The target was exoribonuclease II from an unclassified Synechococcus, possibly a single domain of the enzyme.

Target sequence: MREGLTIAREDQRHWQQVWFERHQSHQWPVDFLRWLRPQDRLGLVRLDELAMDVAAECPAGSLPGDALLLRVDQVDSQCDQLRLLALAR

Starting nanobody (VHH), numbered sequentially rather than by an antibody scheme: EVQLQASGGGLVQAGGSLRLSCAASRSISSLAQMGWYRQAPGKQRELVASILSSGSTYYPDSVKGRFAISRDNAENTVYLQMNSLKPEDTAVYYCNTLTYRAREFWGQGTQVTVSS

Computed backbone of the complex, before any changes:
């Protein structure tokens, strides 16, 4: 029933990993939105360049609206690995 | 889109050990965070272990030193090793993941019962 949506989302995830793999040396300005798992310092950040919100490790004490720099800490699209890290500016 | 299958629960005497497994339907190395939660009757669900894609782990004080979370990327499986079990660890244990798009998925629970 929702197979088409599932396939599209998985395709989008793979494209995101390939995109991050091609741009590993880049840092992107992002805005901190909110904590998702505060105990793990995992937050939600807005990446305007790709029109998406992503989960990333964020600095302790981040507040909504804080400007951070997102970088790829590890990516391997063939092994389906992706690690995103947001740093204080 | 992430299916999680928890297993390994059972009945064990106090002081004993169990290892829970959570198999994922896709690569766990691409998931932002995986965790184990538990819920005892009449209580709220609580986190007992989590692991980030970086390998960083977290444990609440109630289980720290007794529980260990680990993962095997080749098998797409996350484990919870539970040692020195106490009757108060009796609960249904659930595995959970958060994707990098902030989507949350839960496995079905596995019962752990620790007899005194």
């Amino acid at each position: 029933m929702r197979e088409g949506l599932t396939i599209a989302r998985e395709d989008q995830r793979h494209w995101q990993q390939v995109w991050f793999e091609r741009h590993q040396s880049h840092q992107w300005p992002v805005d901190f939105l909110r904590w998702l798992r505060p105990q793990d310092r995992l937050g939600l950040v807005r990446l305007d360049e790709l029109a998406m919100d992503v989960a990333a490790e964020c600095p302790a004490g981040s507040l909504p609206g804080d400007a951070l720099l997102l970088r790829v800490d590890q990516v391997d699209s063939q092994c389906d690995q992706l690690r995103l890290l947001a740093l204080a500016r | 889109e992430v299916q999680l299958q928890a297993s390994g629960g059972g009945l064990v005497q106090a002081g004993g050990s169990l290892r829970l497994s959570c198999a994922a339907s896709r690569s766990i190395s691409s998931l932002a965070q995986m965790g184990w939660y538990r819920q005892a009757p009449g209580k709220q669900r609580e986190l007992v272990a989590s692991i980030l894609s970086s390998g960083s782990t977290y444990y609440p004080d109630s289980v720290k030193g007794r529980f260990a979370i680990s993962r095997d990327n080749a098998e797409n499986t996350v484990y919870l090793q539970m040692n020195s079990l106490k009757p108060e660890d009796t609960a249904v244990y659930y595995c959970n993941t958060l994707t990098y798009r902030a989507r949350e998925f839960w496995g079905q629970g596995t019962q752990v019962t620790v007899s005194s």

Nothing was tested at the bench; every structure and every effect on binding is a model's prediction.

The first mutant, Ser29→Phe + Ser53→Asp, was predicted to bind far worse than the starting design. In CDR1, Ser29 had hydrogen-bonded to the backbone of target Cys79 and Asp80, while Ser53 in CDR2 only grazed target Leu82 and Arg83. The mutant could not be placed reliably. Losing the hydroxyl and adding a bulky ring against the target backbone may have been the cause, though Asp53 could not be excluded.

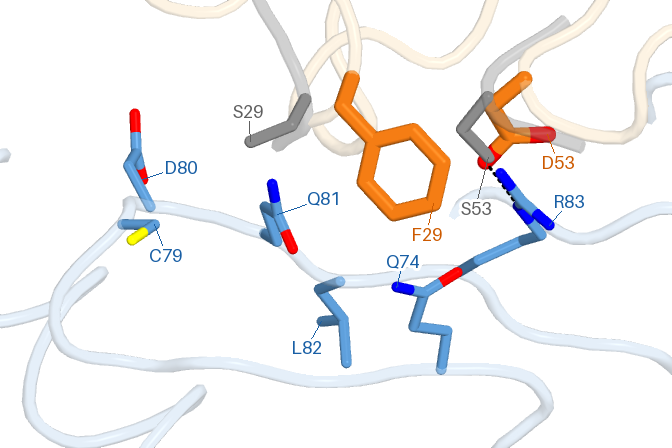
Ser29→Phe + Ser53→Asp near target Cys79 to Arg83, with old side chains in gray, new ones in orange and target residues in blue. These views use one predicted model apiece and draw its polar contacts as dashes; the text goes by what most predictions agree on, which may be fewer bonds.

With Ser30→Leu + Arg101→Trp, predicted affinity rose sharply, and this mutant became the baseline. Ser30 in CDR1 had hydrogen-bonded to target Asp80, whereas Leu30 merely brushed target Gln17. In CDR3, Arg101 had rested on target Met52, and Trp101 lay loosely near target Gln16 and Met52 to Val54. Binder Ser53 gained a hydrogen bond to the target Leu82 backbone, but binder Glu1 lost its salt bridge to target Arg9. These contacts did not explain so large a gain.

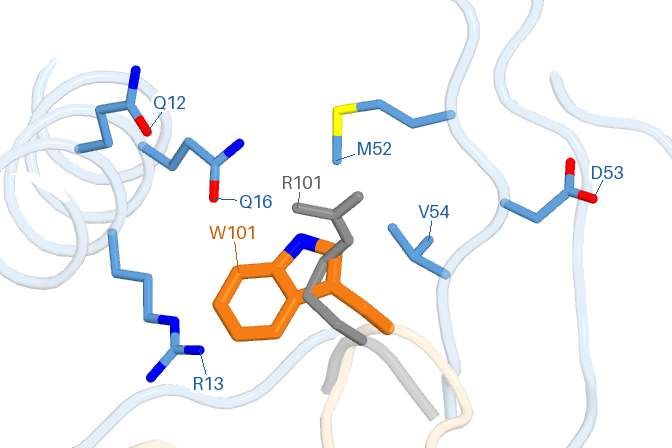
Arg101→Trp near target Arg13, Gln16 and Met52 to Val54.

Tyr100→Trp + Glu104→Leu, both in CDR3, was predicted to be severely damaging and gave no dependable structure. Tyr100 had packed against target Leu82 and Leu84 and hydrogen-bonded to the backbone of target Ala55 and Leu82. Glu104 had formed a salt bridge with target Arg37. Leucine cannot pair with that charge, a plausible cost, although the larger ring at 100 was not tested separately.

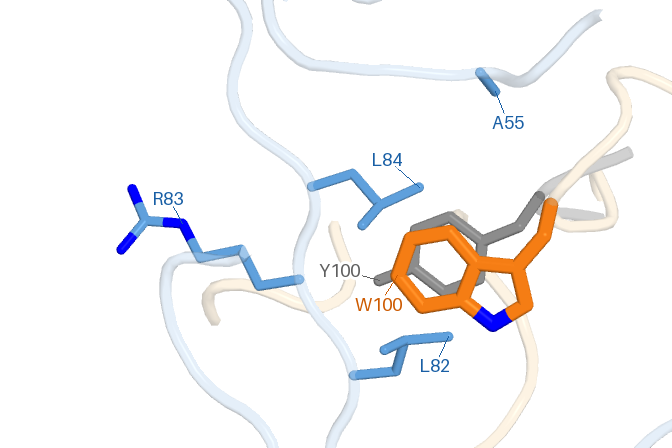
Tyr100→Trp, laid onto the baseline pose, with target Ala55 and Leu82 to Leu84.

The modelled interaction got weaker with Gln33→Arg + Trp101→Arg. Gln33 in CDR1 had hydrogen-bonded to both target Arg37 and Asp40. Arg33 made a salt bridge to Asp40 but put a positive charge beside Arg37, which also lost its hydrogen bond from binder Asn96. A neutral amide probably suited this mixed-charge site better. The restored Arg101 made only glancing contacts and may have shared in the loss.

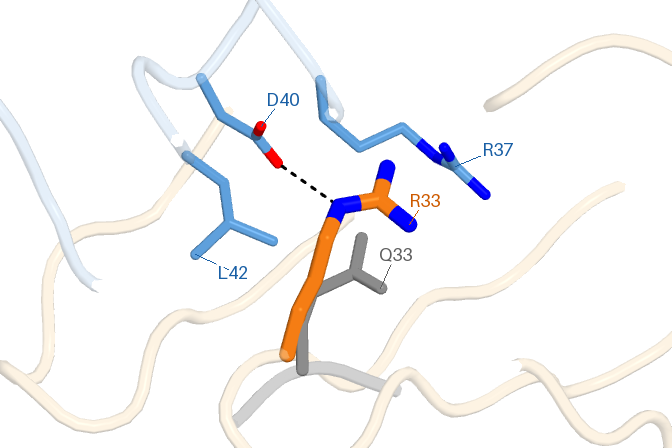
Gln33→Arg with target Arg37, Asp40 and Leu42.

Ser29→Gly + Tyr100→Trp was predicted to be advantageous and became the baseline. Ser29 had been only loosely engaged, whereas Gly29 made a backbone-to-backbone hydrogen bond with target Leu82, and binder Leu30 made another with target Asp80. Glycine may have let CDR1 settle closer to this strand. Trp100 kept the tyrosine's hydrogen bonds and extended its packing to target Ala55 and Arg83. Neither replacement could be credited alone, but Trp100 evidently could fit, casting more suspicion on the earlier Glu104→Leu.

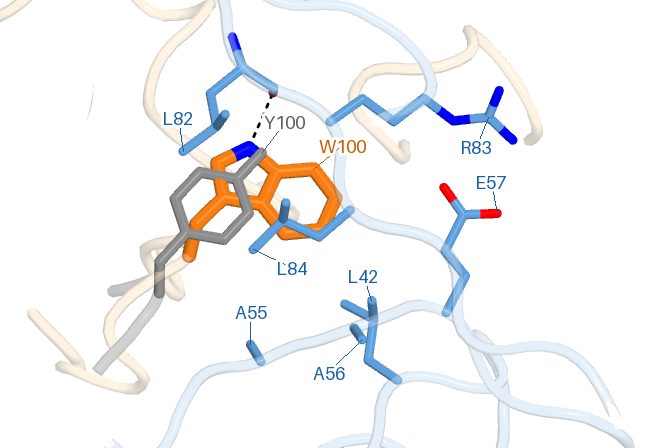
Tyr100→Trp among target Leu42, Ala55 to Glu57 and Leu82 to Leu84.

Predicted binding was far weaker for Leu30→Ile + Ser50→Thr, whose placement on the target was uncertain. Leu30 had packed and backbone-paired with target Asp80, and Ser50 in CDR2 had hydrogen-bonded to target Asp40. Both replacements introduced a branch next to the backbone, which might have disturbed either close fit despite the similar chemistry.

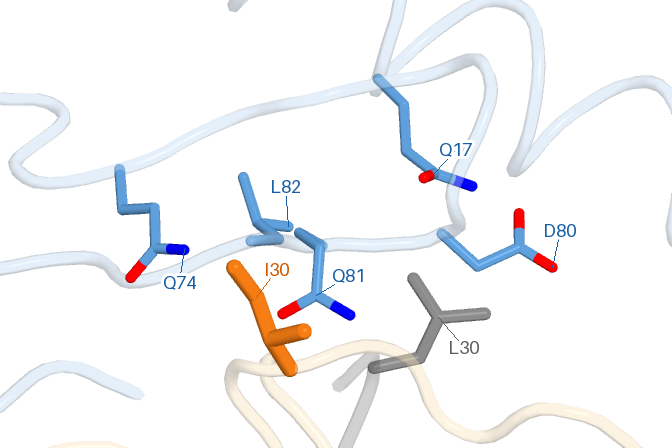
Leu30→Ile, laid onto the baseline pose, near target Gln17 and Asp80 to Leu82.

Gly29→Phe + Trp101→Ser lowered predicted affinity steeply. Phe29 packed against target Gln17 and Asp80 to Leu82, but the backbone hydrogen bonds from binder positions 29 and 30 disappeared. In this baseline, Trp101 had covered target Arg13, Gln17 and Leu82 and hydrogen-bonded to target Gln16; Ser101 barely reached the surface. Both the lost backbone pairing and the missing ring could have mattered.

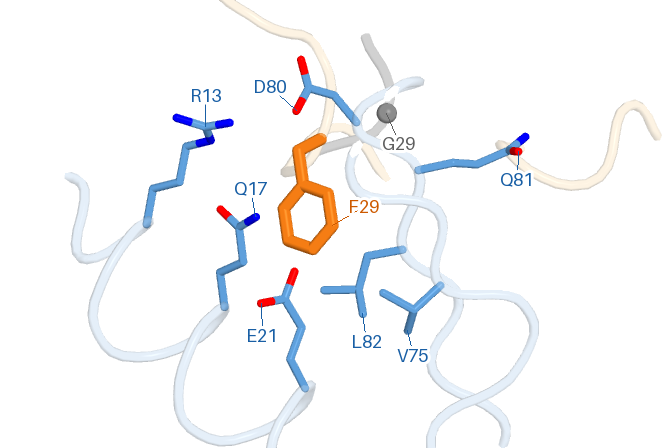
Gly29→Phe, with the old binder laid onto the new pose, near target Gln17 and Asp80 to Leu82.

Ser54→Tyr + Arg103→Lys left predicted affinity about unchanged, and the baseline was kept. Ser54 in CDR2 had skimmed target Glu57 and Arg83, and Tyr54 packed and hydrogen-bonded with both. In CDR3, Arg103 had no steady partner, and Lys103 hardly touched target Arg13. The added contacts brought no net benefit, perhaps because exposed polar groups are already well satisfied by water.

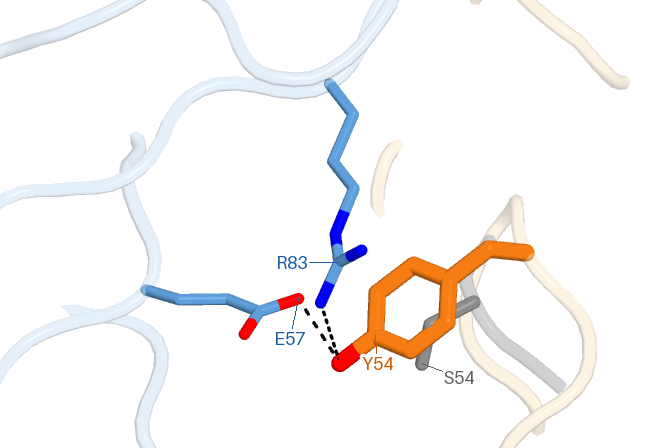
Ser54→Tyr with target Glu57 and Arg83.

Ser27→Arg + Asn96→Asp was predicted to be tolerated, without gain, and was not kept. In CDR1, Ser27's hydrogen bond to the target Asp80 backbone gave way to a salt bridge with that residue. In CDR3, Asn96's hydrogen bond to target Arg37 likewise became a salt bridge. The charges were complementary, but the cost of shedding water, or the loss of binder Leu30's backbone bond to Asp80, may have offset them.

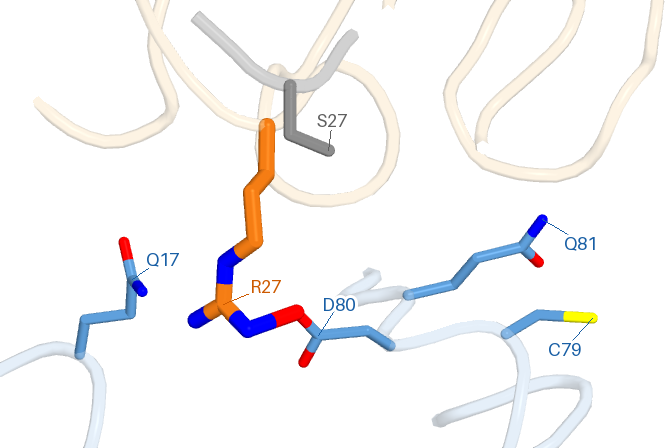
Ser27→Arg near target Gln17 and Cys79 to Gln81.

The mutant Leu30→Ile + Thr99→Tyr was predicted to bind much worse and yielded no trustworthy pose. Thr99 in CDR3 had only brushed target Ala55, and there may have been no room for a ring. Isoleucine at 30 had now appeared in two large losses, suggesting that it disturbed the backbone pairing with target Asp80, though it was never tried alone.

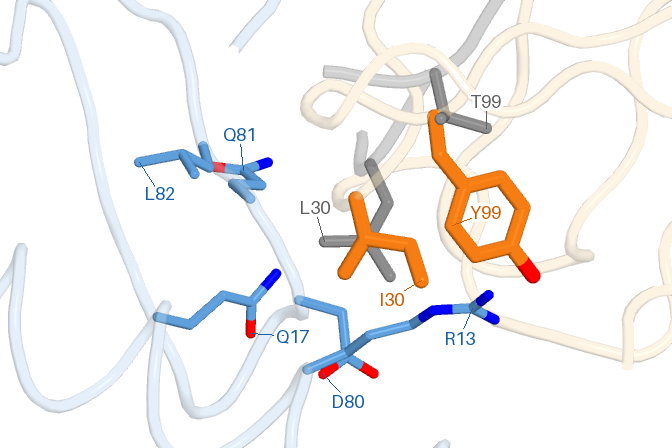
Leu30→Ile + Thr99→Tyr near target Arg13, Gln17 and Asp80 to Leu82.

For Arg26→Gln + Tyr58→Phe, the modelled interaction held roughly steady, so the baseline stood. Arg26 in CDR1 had formed a salt bridge with target Glu10, and Gln26 rested on target Arg13 instead. In CDR2, Phe58 packed on target Gln39 as the tyrosine had. Neither that salt bridge nor the hydroxyl appeared essential.

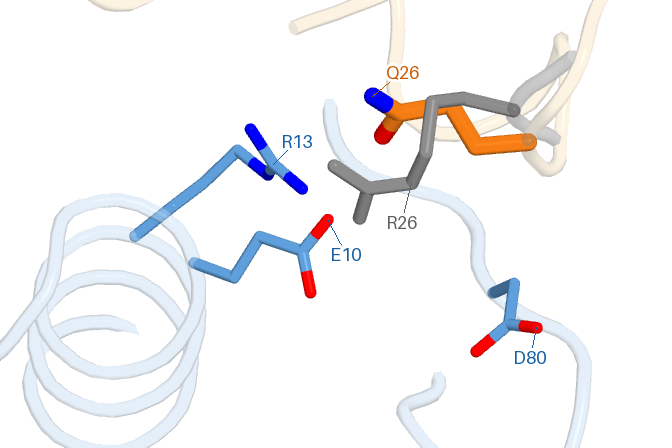
Arg26→Gln with target Glu10, Arg13 and Asp80.

Predicted affinity fell heavily with Gly29→Glu + Ala102→Leu, and no convincing complex emerged. Gly29 had paired with the backbone of target Leu82, and glutamate would bring both bulk and a like charge near target Asp80. Ala102 in CDR3 had lightly touched target Leu36, Leu44 and Ala55. Leucine matched that nonpolar patch chemically but may have been too large.

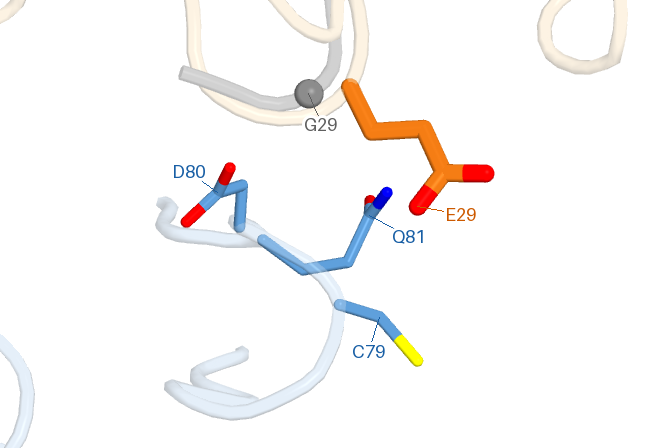
Gly29→Glu, laid onto the baseline pose, beside target Cys79 to Gln81.

Thr99→His + Ala102→Met made the modelled interaction far weaker, with no well-defined binding mode. Both original residues had sat lightly against target Ala55. Each position had now been enlarged twice, always with another replacement and always with a large predicted loss. Their sparse contacts therefore may not have signalled free space.

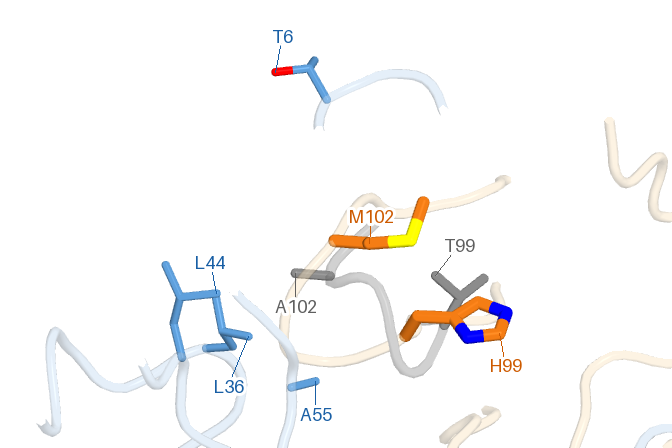
Ala102→Met + Thr99→His, laid onto the baseline pose, near target Leu36, Leu44 and Ala55.

Leu30→Phe + Leu52→Arg was predicted to be highly damaging, and its pose was unreliable. A rigid ring at 30 might have crowded the backbone pairing with target Asp80. Leu52 in CDR2 had packed on target Asp40 and Leu42. Arginine could in principle pair with the aspartate, but would be a poor partner for the leucine.

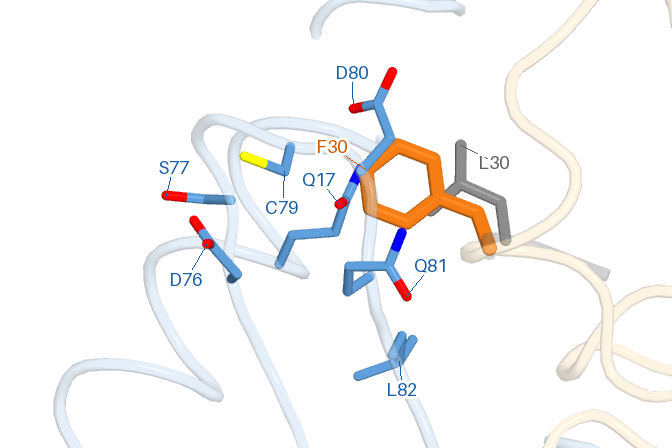
Leu30→Phe, laid onto the baseline pose, near target Gln17 and Cys79 to Leu82.

With Ser50→Asp + Asn96→Gly, predicted binding was much weaker and the nanobody found no clear position. Ser50 had hydrogen-bonded to target Asp40, so aspartate would set two negative charges together. Glycine removed the amide that had bonded to target Arg37. Either change could have undermined this polar cluster.

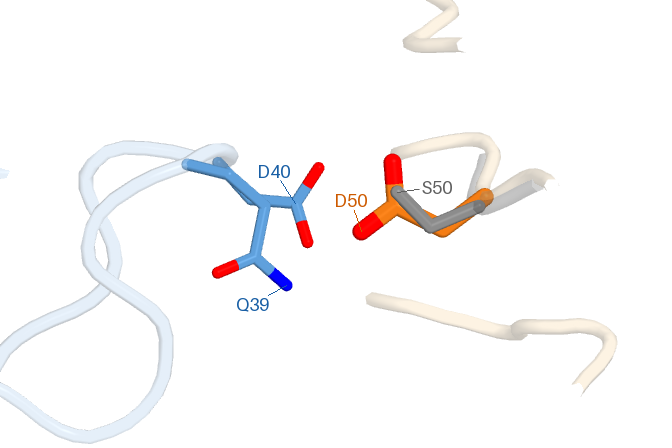
Ser50→Asp, laid onto the baseline pose, with target Gln39 and Asp40.

Leu98→Val + Arg103→Gln, both in CDR3, was predicted to bind better and became the baseline. Leu98 had packed on target Leu36 and Arg37, and the shorter Val98 packed on target Arg37 and Leu42. Gln103 hydrogen-bonded to target Arg13, where arginine had found no stable partner. Removing a positive charge near Arg13 plausibly helped, consistent with the lack of gain in the Lys103 mutant, but valine may also have contributed.

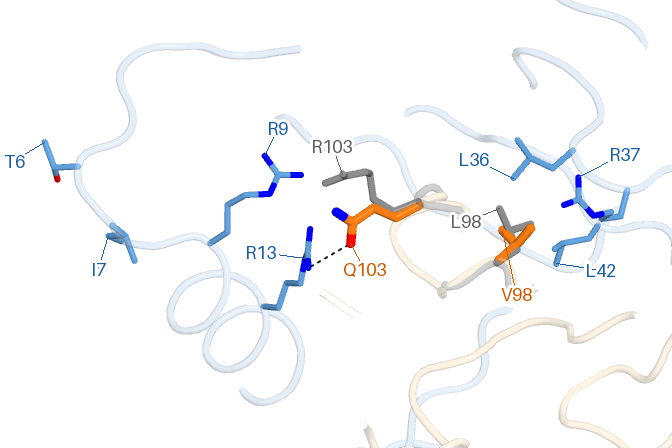
Leu98→Val + Arg103→Gln with target Arg9, Arg13, Leu36, Arg37 and Leu42.

Gly29→Leu + Gln103→Arg brought a large fall in predicted affinity. Leu29 kept the backbone bond to target Leu82 and added packing on target Gln81, while Arg103 lost the hydrogen bond to target Arg13. The reversion probably cost something, but an earlier baseline had accommodated Arg103. Leucine may therefore have strained the loop, although its contacts showed no such penalty.

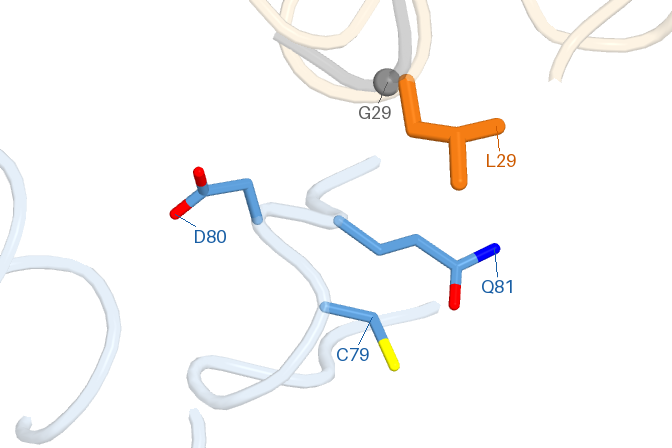
Gly29→Leu beside target Cys79 to Gln81.

Predicted binding was weaker for Leu30→Ala + Ala32→Ile, both in CDR1. Ala30 preserved the backbone bond and packing with target Asp80, and Ile32 reached target Ala55 as well as Leu42. However, binder Gln33 and Val98 stopped packing on target Arg37, and binder Ser27 lost its hydrogen bond to Asp80. The larger residue at 32 may have displaced its neighbours, though the smaller one at 30 could also have mattered.

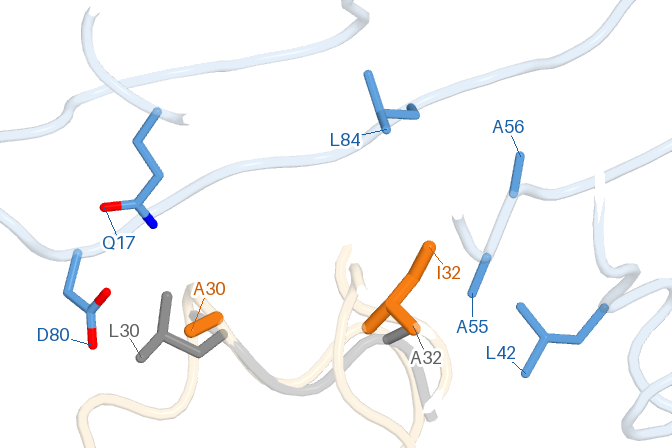
Ala32→Ile + Leu30→Ala with target Leu42, Ala55 and Asp80.

Ala32→Val + Gln33→Asn was also predicted to bind worse. Val32 still packed on target Leu42. The shorter Asn33 kept the hydrogen bond to target Asp40 but no longer reached target Arg37. Binder Trp100 shifted toward target Gln16 and Gln17, losing its packing on target Ala55 and Arg83 and its bond to the Leu82 backbone. A small change in CDR1 thus seemed to unsettle CDR3.

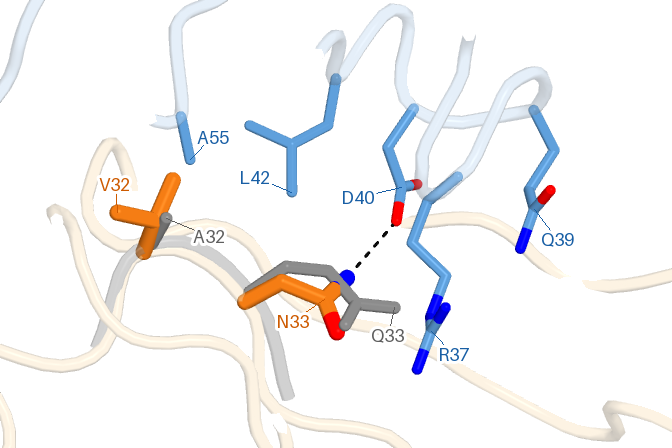
Gln33→Asn + Ala32→Val with target Arg37, Asp40, Leu42 and Ala55.

The best design overall carried Ser29→Gly, Ser30→Leu, Leu98→Val, Tyr100→Trp, Arg101→Trp and Arg103→Gln. It was predicted to bind far better than the starting nanobody, with a confidently modelled interface.

Final sequence: EVQLQASGGGLVQAGGSLRLSCAASRSIGLLAQMGWYRQAPGKQRELVASILSSGSTYYPDSVKGRFAISRDNAENTVYLQMNSLKPEDTAVYYCNTVTWWAQEFWGQGTQVTVSS

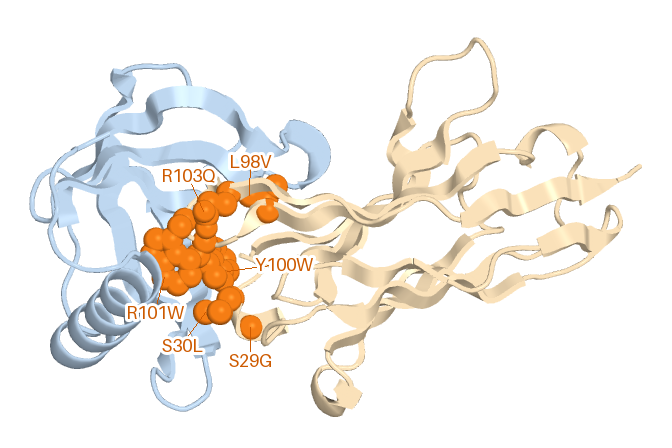
The final complex, with the target in pale blue, the binder in pale orange and side chains differing from the start as orange spheres.

The predictions favored a binder whose CDR1 paired with the backbone of target Asp80 and Leu82, using glycine at 29 and leucine at 30. They favored large aromatics in CDR3, with Trp100 on target Ala55 and Leu82 to Leu84, and Trp101 across target Arg13, Gln16, Gln17 and Leu82. Target Arg37 and Asp40 were best met by a polar network of binder Gln33, Ser50, Asn96 and Glu104. Compact nonpolar Ala32 and Val98 suited target Leu42, and neutral Gln103 suited target Arg13.

The changes to avoid, all inferred from paired replacements, were bulky residues at binder positions 29, 32, 99 and 102; isoleucine or phenylalanine at 30; arginine at 52; like charges beside target Arg13, Arg37 or Asp40; and removal of the partners of Arg37. Extra salt bridges or peripheral hydrogen bonds did not reliably raise predicted affinity.